# Designing a nanobody against a DWNN domain

An asparagine sits midway along a helix of the target, a DWNN domain-containing protein from Bilateria, with lysines and an aspartate on one side and isoleucines and glutamines on the other. Nothing here has been measured: both the structures and the binding outcomes are computational estimates.

Target: MSVHYKFKSALEYDTVTFDGLHISVKDLKNAIIQQKRIGKSTDFDLQVTNAQTKEVYEDENTLISKNASLLIARIPIIPQKNKSWEGYGGDNTPPTKLDEGGP

Starting nanobody: DVQLVESGGGLVQAGGSLGLSCAASGTLGRLYAMGWYRQAPGKQREMVATSLRGGITVYADSAKGRFTISRDNAKNTVYLQMNSLKPEDTAVYYCNYKEGEDYVDYNDYWGQGTQVTVSS

Computed backbone of the complex, before any changes:
């Protein structure tokens, strides 16, 4: 099954394909991020709006039915992730000295 | 710790086909996405195909219609079937496991890479 989405500045809709009759708002945003090759979250989130009803989907767990047409906008994120992070984080991002590229 | 073991790379003639597989093992947390990236000499690493929960698949424009990603959740394994290969597909192909909740909160794990070479 599929839904169709468009960024406000885009000329044409793109498609996300999924199993079953519905896709959650969260899963839709994840798919758009991957499809548009957007990296890990930077300074924005995605706002998902139904193109016909103009409903803004505020709850990420909301299910969107197949064949929906959606408008996507980037909205600013207030930078709150770095309060005590300091950039080391324990994440799996290797330091520069580990850029050996998998020999 | 997530460990990724890739296989299936090699040399193939233009127009040919090649199948890649990647098995994830270790302490596997919540899967956000699992898929394939590639890096050609002198170029940035780029997404080729990604499998997300719910049977959601996404492809780079260069892969659409030629490549098919699939995933076996019981084996924690992702596959990439590459058909109609072109010399431009020549690259090191990396398996990627994104452990986390969503595009805001995940950690990347990468395989060692497998060389795919398409001769004309």
């Amino acid at each position: 099954m599929s839904v169709h989405y468009k960024f406000k500045s885009a000329l044409e809709y793109d498609t996300v394909t999924f199993d079953g009759l519905h896709i959650s708002v969260k899963d839709l945003k994840n798919a758009i991020i991957q499809q548009k090759r957007i990296g890990k979250s930077t300074d924005f989130d995605l706002q998902v709006t139904n193109a016909q009803t103009k409903e803004v989907y505020e709850d990420e767990n909301t299910l969107i039915s197949k064949n929906a047409s959606l408008l996507i906008a980037r909205i600013p994120i207030i930078p709150q992730k770095n309060k005590s992070w300091e950039g080391y984080g324990g994440d799996n991002t290797p330091p520069t000295k580990l850029d050996e590229g998998g020999p | 710790d997530v460990q990724l073991v890739e296989s299936g790379g090699g040399l193939v003639q233009a127009g040919g086909s090649l199948g890649l597989s990647c098995a994830a093992s270790g302490t596997l947390g919540r899967l956000y996405a699992m898929g394939w990236y590639r890096q050609a000499p002198g170029k940035q690493r780029e997404m080729v195909a990604t499998s997300l929960r719910g049977g959601i698949t996404v492809y780079a424009d260069s892969a659409k219609g030629r490549f098919t990603i699939s995933r076996d959740n019981a084996k924690n394994t992702v596959y990439l079937q590459m058909n109609s290969l072109k010399p431009e597909d020549t690259a090191v192909y990396y398996c990627n496991y994104k452990e986390g909740e969503d595009y805001v909160d995940y950690n990347d794990y990468w395989g060692q890479g497998t060389q795919v070479t398409v001769s004309s």

Residues are numbered sequentially along each chain, with no antibody numbering scheme. Every edit is in the nanobody, and each candidate is compared with the baseline, the best design up to that point. The starting nanobody cannot be placed reliably on the target.

## 1. Y106R

Y106R is predicted to be damaging. It trades an aromatic ring in CDR3 for a flexible positive side chain, but neither version docks convincingly, so there are no contacts to explain why. The starting design remains the baseline.

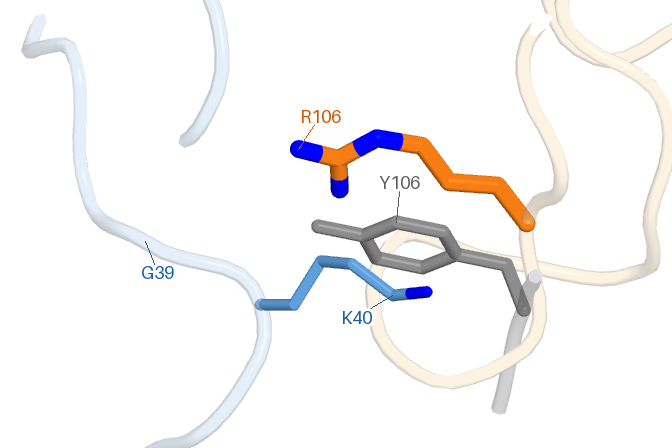
Y106R near target Gly39 and Lys40, with the old side chain in gray, the new one in orange and target residues in blue. In every panel, a dashed line is a polar contact in that particular model; the text goes by what most predictions agree on, which may be fewer bonds.

## 2. D102Y/V104L

With D102Y/V104L, computed binding goes up, and this becomes the baseline. CDR3 now has a defined position. Its Tyr102 lies against target Lys26 and Lys29 and hydrogen bonds to Lys29 and Asp45, while its Leu104 rests on target Asp45 and Ile77. A ring suits the long hydrocarbon stems of lysines, and leucine reaches farther than valine, though either edit could be responsible.

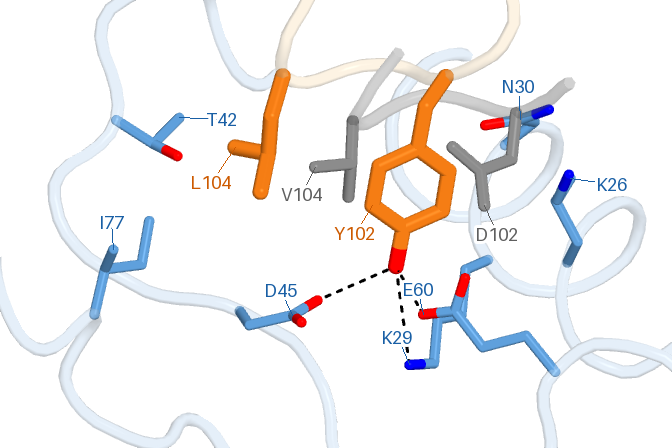
D102Y/V104L with target Lys26, Lys29, Asp45 and Ile77.

## 3. L31I/G54L/D105N

L31I/G54L/D105N is predicted to bind far better, and all three edits carry forward. In CDR2, Leu54 keeps the glycine's backbone hydrogen bond to target Asp19 and adds packing against target Ile23 and Asp27. Nearby, binder Ile56 gains contact with target Val16, although binder Tyr32 loses a hydrogen bond to target Gln34.

Binder positions 31 (CDR1) and 105 (CDR3) make no lasting contact before or after. The added hydrophobic surface at 54 is therefore the likeliest explanation, but it is not isolated here.

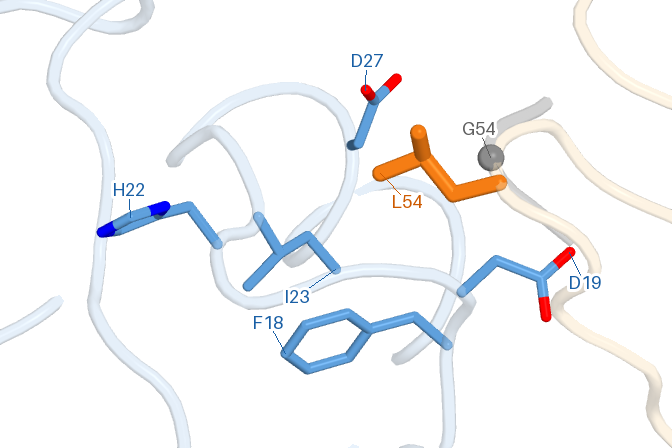
G54L with target Asp19, Ile23 and Asp27.

## 4. Y32F/R53K/Y103R

Computed binding drops sharply with Y32F/R53K/Y103R, so the baseline stands. Binder Phe32 still meets target Asn30, and Lys53 preserves the CDR2 salt bridge to target Asp27.

The larger change is in CDR3. Tyr103 lies against target Lys29, Ile33 and Thr42, and hydrogen bonds to Asn30, Asp45 and the Leu46 backbone. Arginine offers only a salt bridge to Asp45, and the nanobody repositions. That makes Y103R the main suspect among the three.

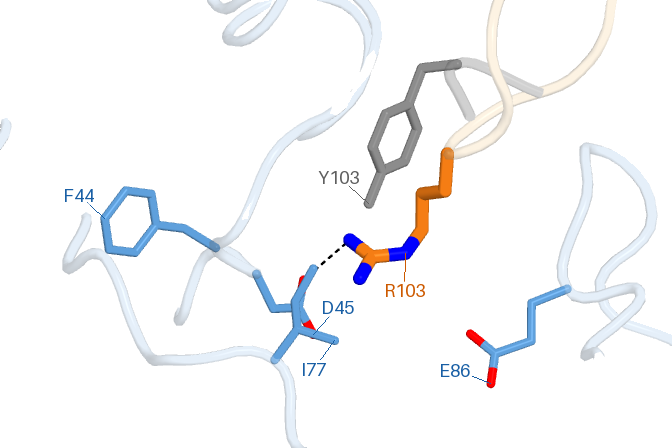
Y103R with target Phe44, Asp45 and Ile77, the old binder overlaid on the new pose.

## 5. L52D/Y103R

L52D/Y103R is predicted to be highly damaging and is discarded. The baseline's Leu52, in CDR2, sits against Ala31 and Gln34 of the target helix, where burying a carboxylate would probably be costly. The Tyr103 ring goes too, and with no reliable placement for this candidate, the two effects cannot be separated.

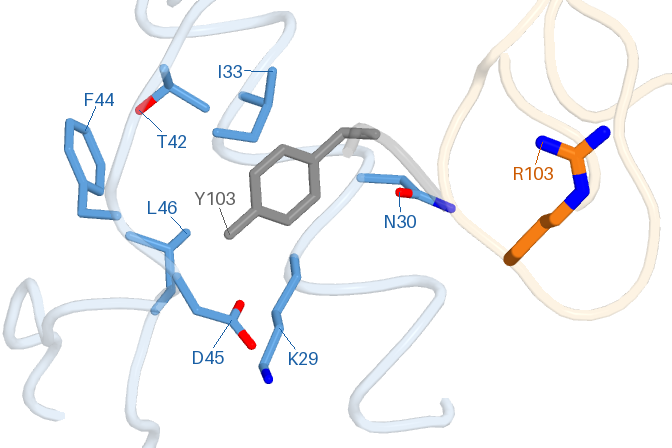
Y103R overlaid on the earlier design's pose, with target Lys29, Ile33, Asp45 and Leu46.

## 6. Y32N/Y102N

Y32N/Y102N is predicted to bind much worse, leaving the baseline unchanged. Binder Asn32 only grazes target Asn30, which the tyrosine covers. In the baseline, Tyr102 rests on target Lys26, Lys29 and Glu60 and hydrogen bonds to Lys29, Asp45 and Glu60. Asparagine keeps none of this, presumably because it is too short, and the nanobody settles differently.

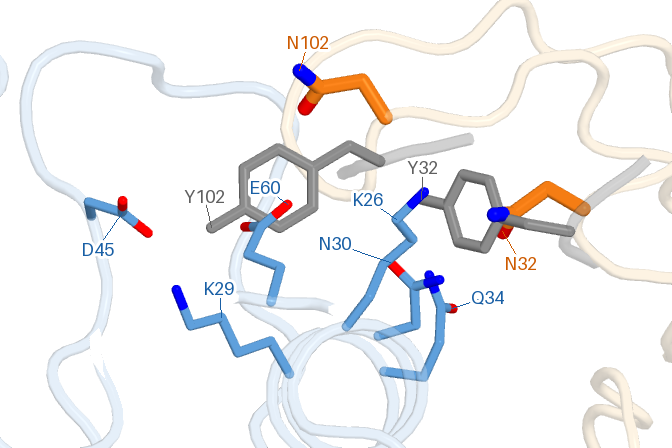
Y32N/Y102N with target Lys26, Lys29, Asn30, Asp45 and Glu60.

## 7. L52P/Y102T

For L52P/Y102T, computed binding falls steeply, and neither edit is kept. No dependable complex emerges. Proline may distort CDR2 where Leu52 meets the target helix, and threonine lacks the reach of Tyr102 toward the target lysines and Asp45. Either could account for the loss.

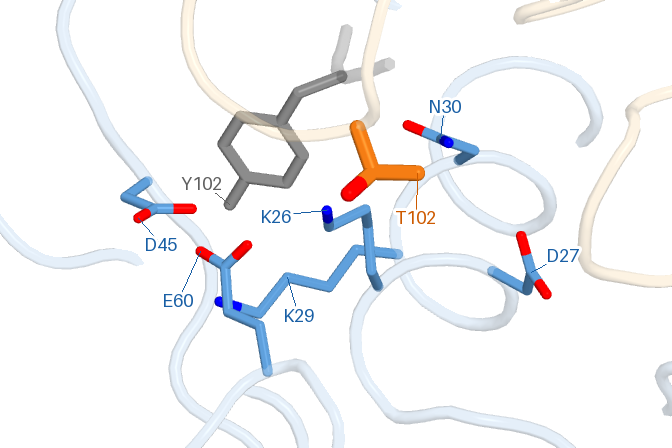
Y102T overlaid on the earlier design's pose, with target Lys26, Lys29 and Asp45.

## 8. Y103R

On its own, Y103R is predicted to be severely damaging, so Tyr103 stays. Arginine touches target Ile33 and pairs with Asp45, but gives up the tyrosine's contacts with Lys29, Asn30, Thr42 and Leu46. Binder Glu101 and Tyr102 also lose hydrogen bonds, to target Asn30 and Lys29 respectively.

A salt bridge apparently cannot replace a well-seated ring, particularly beside a target lysine. This edit could by itself explain candidates 4 and 5, though it does not clear their other edits.

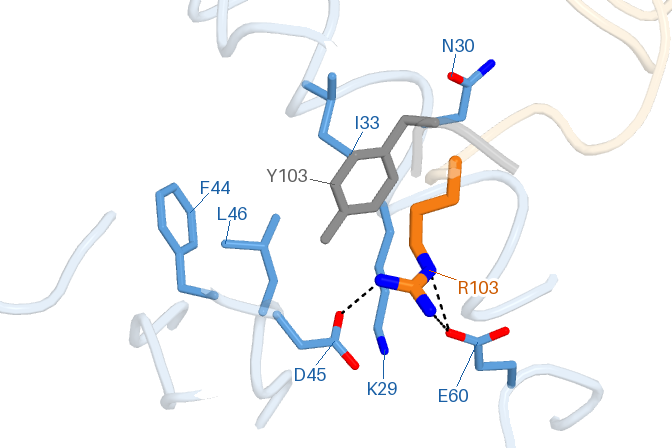
Y103R with target Lys29, Asn30, Ile33, Asp45 and Leu46.

## 9. L52F

The L52F candidate is predicted to bind far worse and is set aside. It no longer has a trustworthy docked position, even though phenylalanine is hydrophobic like leucine. The space against target Ala31 and Gln34 seems to call for leucine's particular size and shape, which would also fit the aspartate and proline candidates.

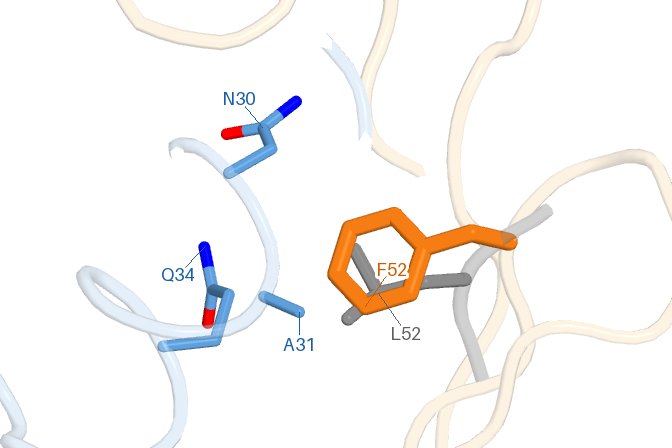
L52F with target Asn30, Ala31 and Gln34.

## 10. Y59F/E101L/Y106P

Computed binding goes down with Y59F/E101L/Y106P, and the baseline holds. In CDR2, Phe59 turns a glancing contact with target Arg37 into a backbone hydrogen bond. In CDR3, however, Leu101 loses the glutamate's salt bridge to target Lys26 and its backbone hydrogen bond to target Asn30. Pro106 only brushes target Lys40, where the tyrosine lies snugly. The binder moves, and the CDR3 losses plausibly outweigh the gain.

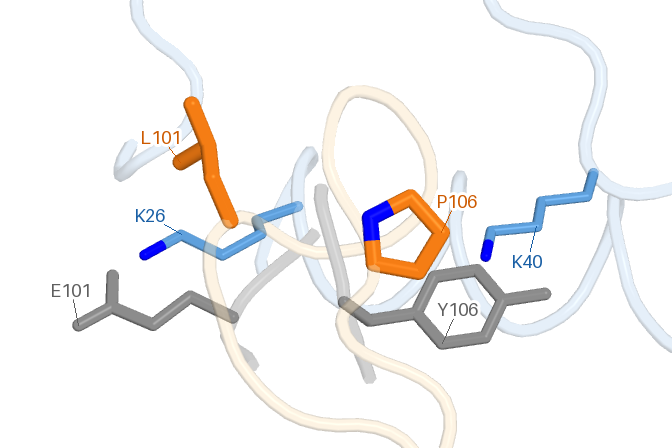
E101L and Y106P with target Lys26 and Lys40.

## 11. R30N

R30N is predicted to be advantageous and joins the baseline. Neither arginine nor asparagine at this CDR1 position makes a persistent contact with the target, so the contacts do not explain the gain. Removing a positive charge facing a lysine-rich surface might help, but that is conjecture.

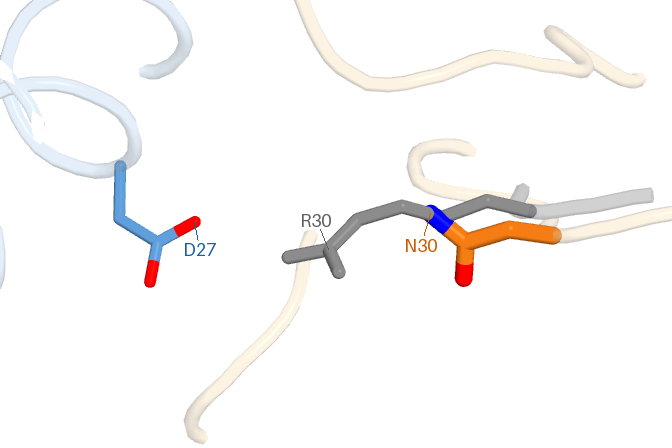
R30N in the binder, with target Asp27.

## 12. Y103G

Y103G is predicted to bind worse and is not adopted. Glycine retains the backbone hydrogen bond to target Asn30, but the side-chain contacts with target Lys29, Ile33, Asp45 and Leu46 disappear. Binder Leu104 picks up target Ile33 and a backbone hydrogen bond to Ser41. That partial compensation may be why the predicted loss is less severe than with arginine.

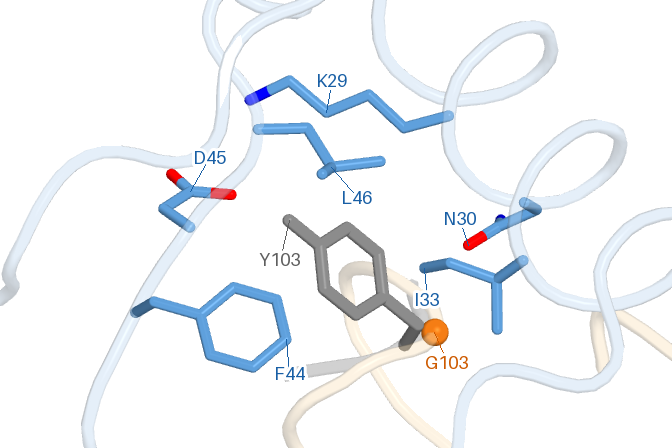
Y103G with target Lys29, Asn30, Ile33, Asp45 and Leu46.

## 13. T50L/G55S

With T50L/G55S, computed binding goes down heavily, and both CDR2 edits are dropped. Leu50 still touches target Gln34 but cannot make the threonine's hydrogen bond. Ser55 gains a hydrogen bond and closer contact with target Asp19, and binder Tyr32 bonds to Gln34, so the contacts hardly explain so large a loss. Leucine may crowd the helix, or the turn may need glycine's flexibility.

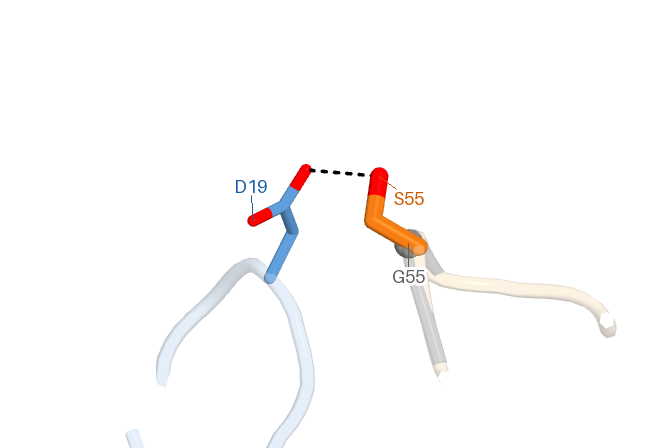
G55S with target Asp19.

## 14. Y103L

Y103L is predicted to be damaging, so the baseline keeps its tyrosine. Leucine touches only target Asp45 and has no hydroxyl to bond with it. Binder Tyr102 moves onto target Asn30 and Ile33, leaving Lys26. Taken with arginine and glycine, this suggests that position 103 benefits from a broad ring combined with a polar tip.

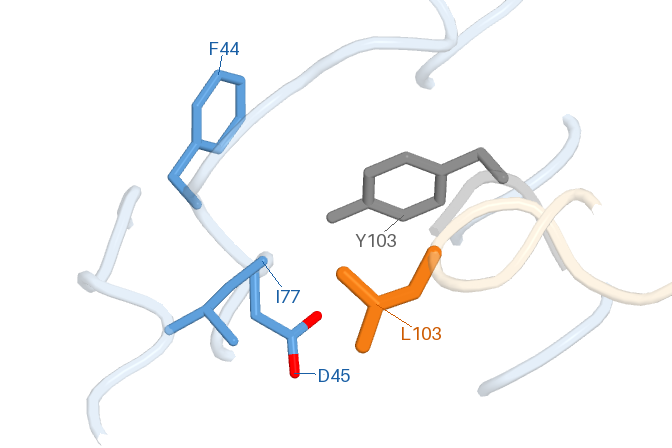
Y103L with target Phe44, Asp45 and Ile77, the old binder overlaid on the new pose.

## 15. L54N

The L54N edit is predicted to bind much worse and is not retained. The backbone hydrogen bond to target Asp19 survives, but packing against target Ile23 and Asp27 is gone. Binder Ile56 slides toward Ile23, away from target Val16 and Ala31. Asparagine is close to leucine in size, so nonpolar character is probably what counts, supporting the reading of candidate 3.

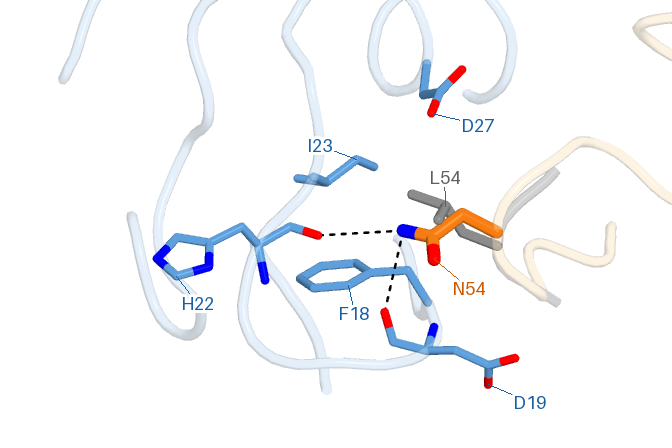
L54N with target Asp19, Ile23 and Asp27.

## 16. R53Y/L54I/I56G

Computed binding plunges with R53Y/L54I/I56G, and the baseline is unchanged. These CDR2 edits remove the charge that pairs with target Asp27, alter the branching against target Ile23, and delete the side chain covering target Val16, Phe18 and Ala31. The complex can no longer be modelled reliably, and no single edit can be blamed.

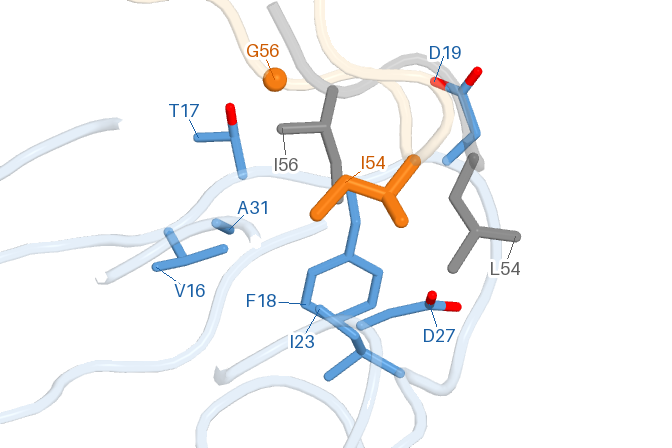
L54I and I56G with target Val16, Phe18, Ile23, Asp27 and Ala31.

## 17. I56L/Y102F/Y106L

I56L/Y102F/Y106L is predicted to be very damaging and is passed over. Leu56 changes the shape offered to target Val16 and Phe18, Phe102 lacks the hydroxyl that bonds to target Asp45, and Leu106 removes the ring lying on target Lys40. Each looks modest, yet together they leave no credible docked arrangement, and their shares are unknown.

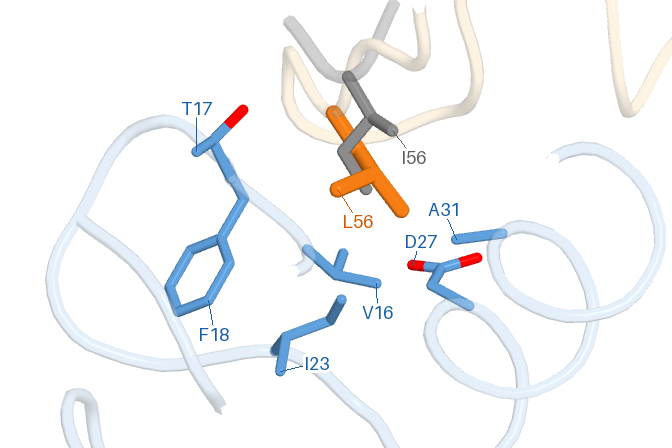
I56L with target Val16, Phe18 and Ala31.

## 18. V58T/Y102D

V58T/Y102D is predicted to bind far worse, so the baseline stays. In CDR2, Thr58 keeps the valine's contact with target Gln35 but loses Gln34. Restoring the original Asp102 gives up the tyrosine's contacts with target Lys26 and Asp45 and puts a negative charge near target Glu60. Repulsion is a likely contributor, although V58T may matter too.

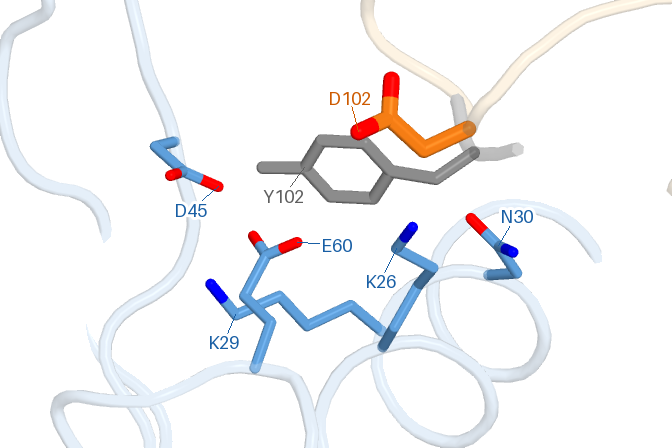
Y102D with target Lys26, Asp45 and Glu60.

## What the predictions favor

The best design is candidate 11, carrying R30N/L31I/G54L/D102Y/V104L/D105N. It has a confidently modelled interface and is predicted to bind far better than the start.

Final nanobody: DVQLVESGGGLVQAGGSLGLSCAASGTLGNIYAMGWYRQAPGKQREMVATSLRLGITVYADSAKGRFTISRDNAKNTVYLQMNSLKPEDTAVYYCNYKEGEYYLNYNDYWGQGTQVTVSS

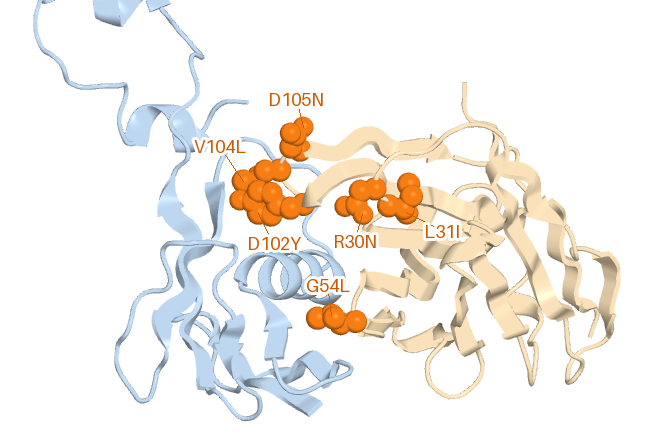
The final complex, with the target in pale blue, the binder in pale orange and side chains that differ from the start as orange spheres.

In CDR2, the predictions favor closely fitting aliphatic side chains: Leu52 against target Asn30, Ala31 and Gln34, Leu54 against Ile23 and Asp27, Ile56 against Val16, Phe18 and Ala31, and Val58 against Gln34 and Gln35. Binder Thr50 hydrogen bonds to target Gln34, and binder Arg53 pairs with target Asp27.

In CDR3, they favor tyrosines at 102 and 103, with rings against target Lys26, Lys29 and Ile33 and hydroxyls available to target Asp45. Binder Glu101 pairs with target Lys26, Leu104 covers target Asp45 and Ile77, and Tyr106 lies on target Lys40. From CDR1, Tyr32 rests on target Asn30.

Among interface positions, single edits most clearly support Leu52, Leu54 and Tyr103, while the rest lean mainly on modelled contacts and combined edits. The predictions argue against a bulky ring at 52, a polar side chain at 54, a short or acidic one at 102, and giving up the tyrosine at 103, even for a salt bridge.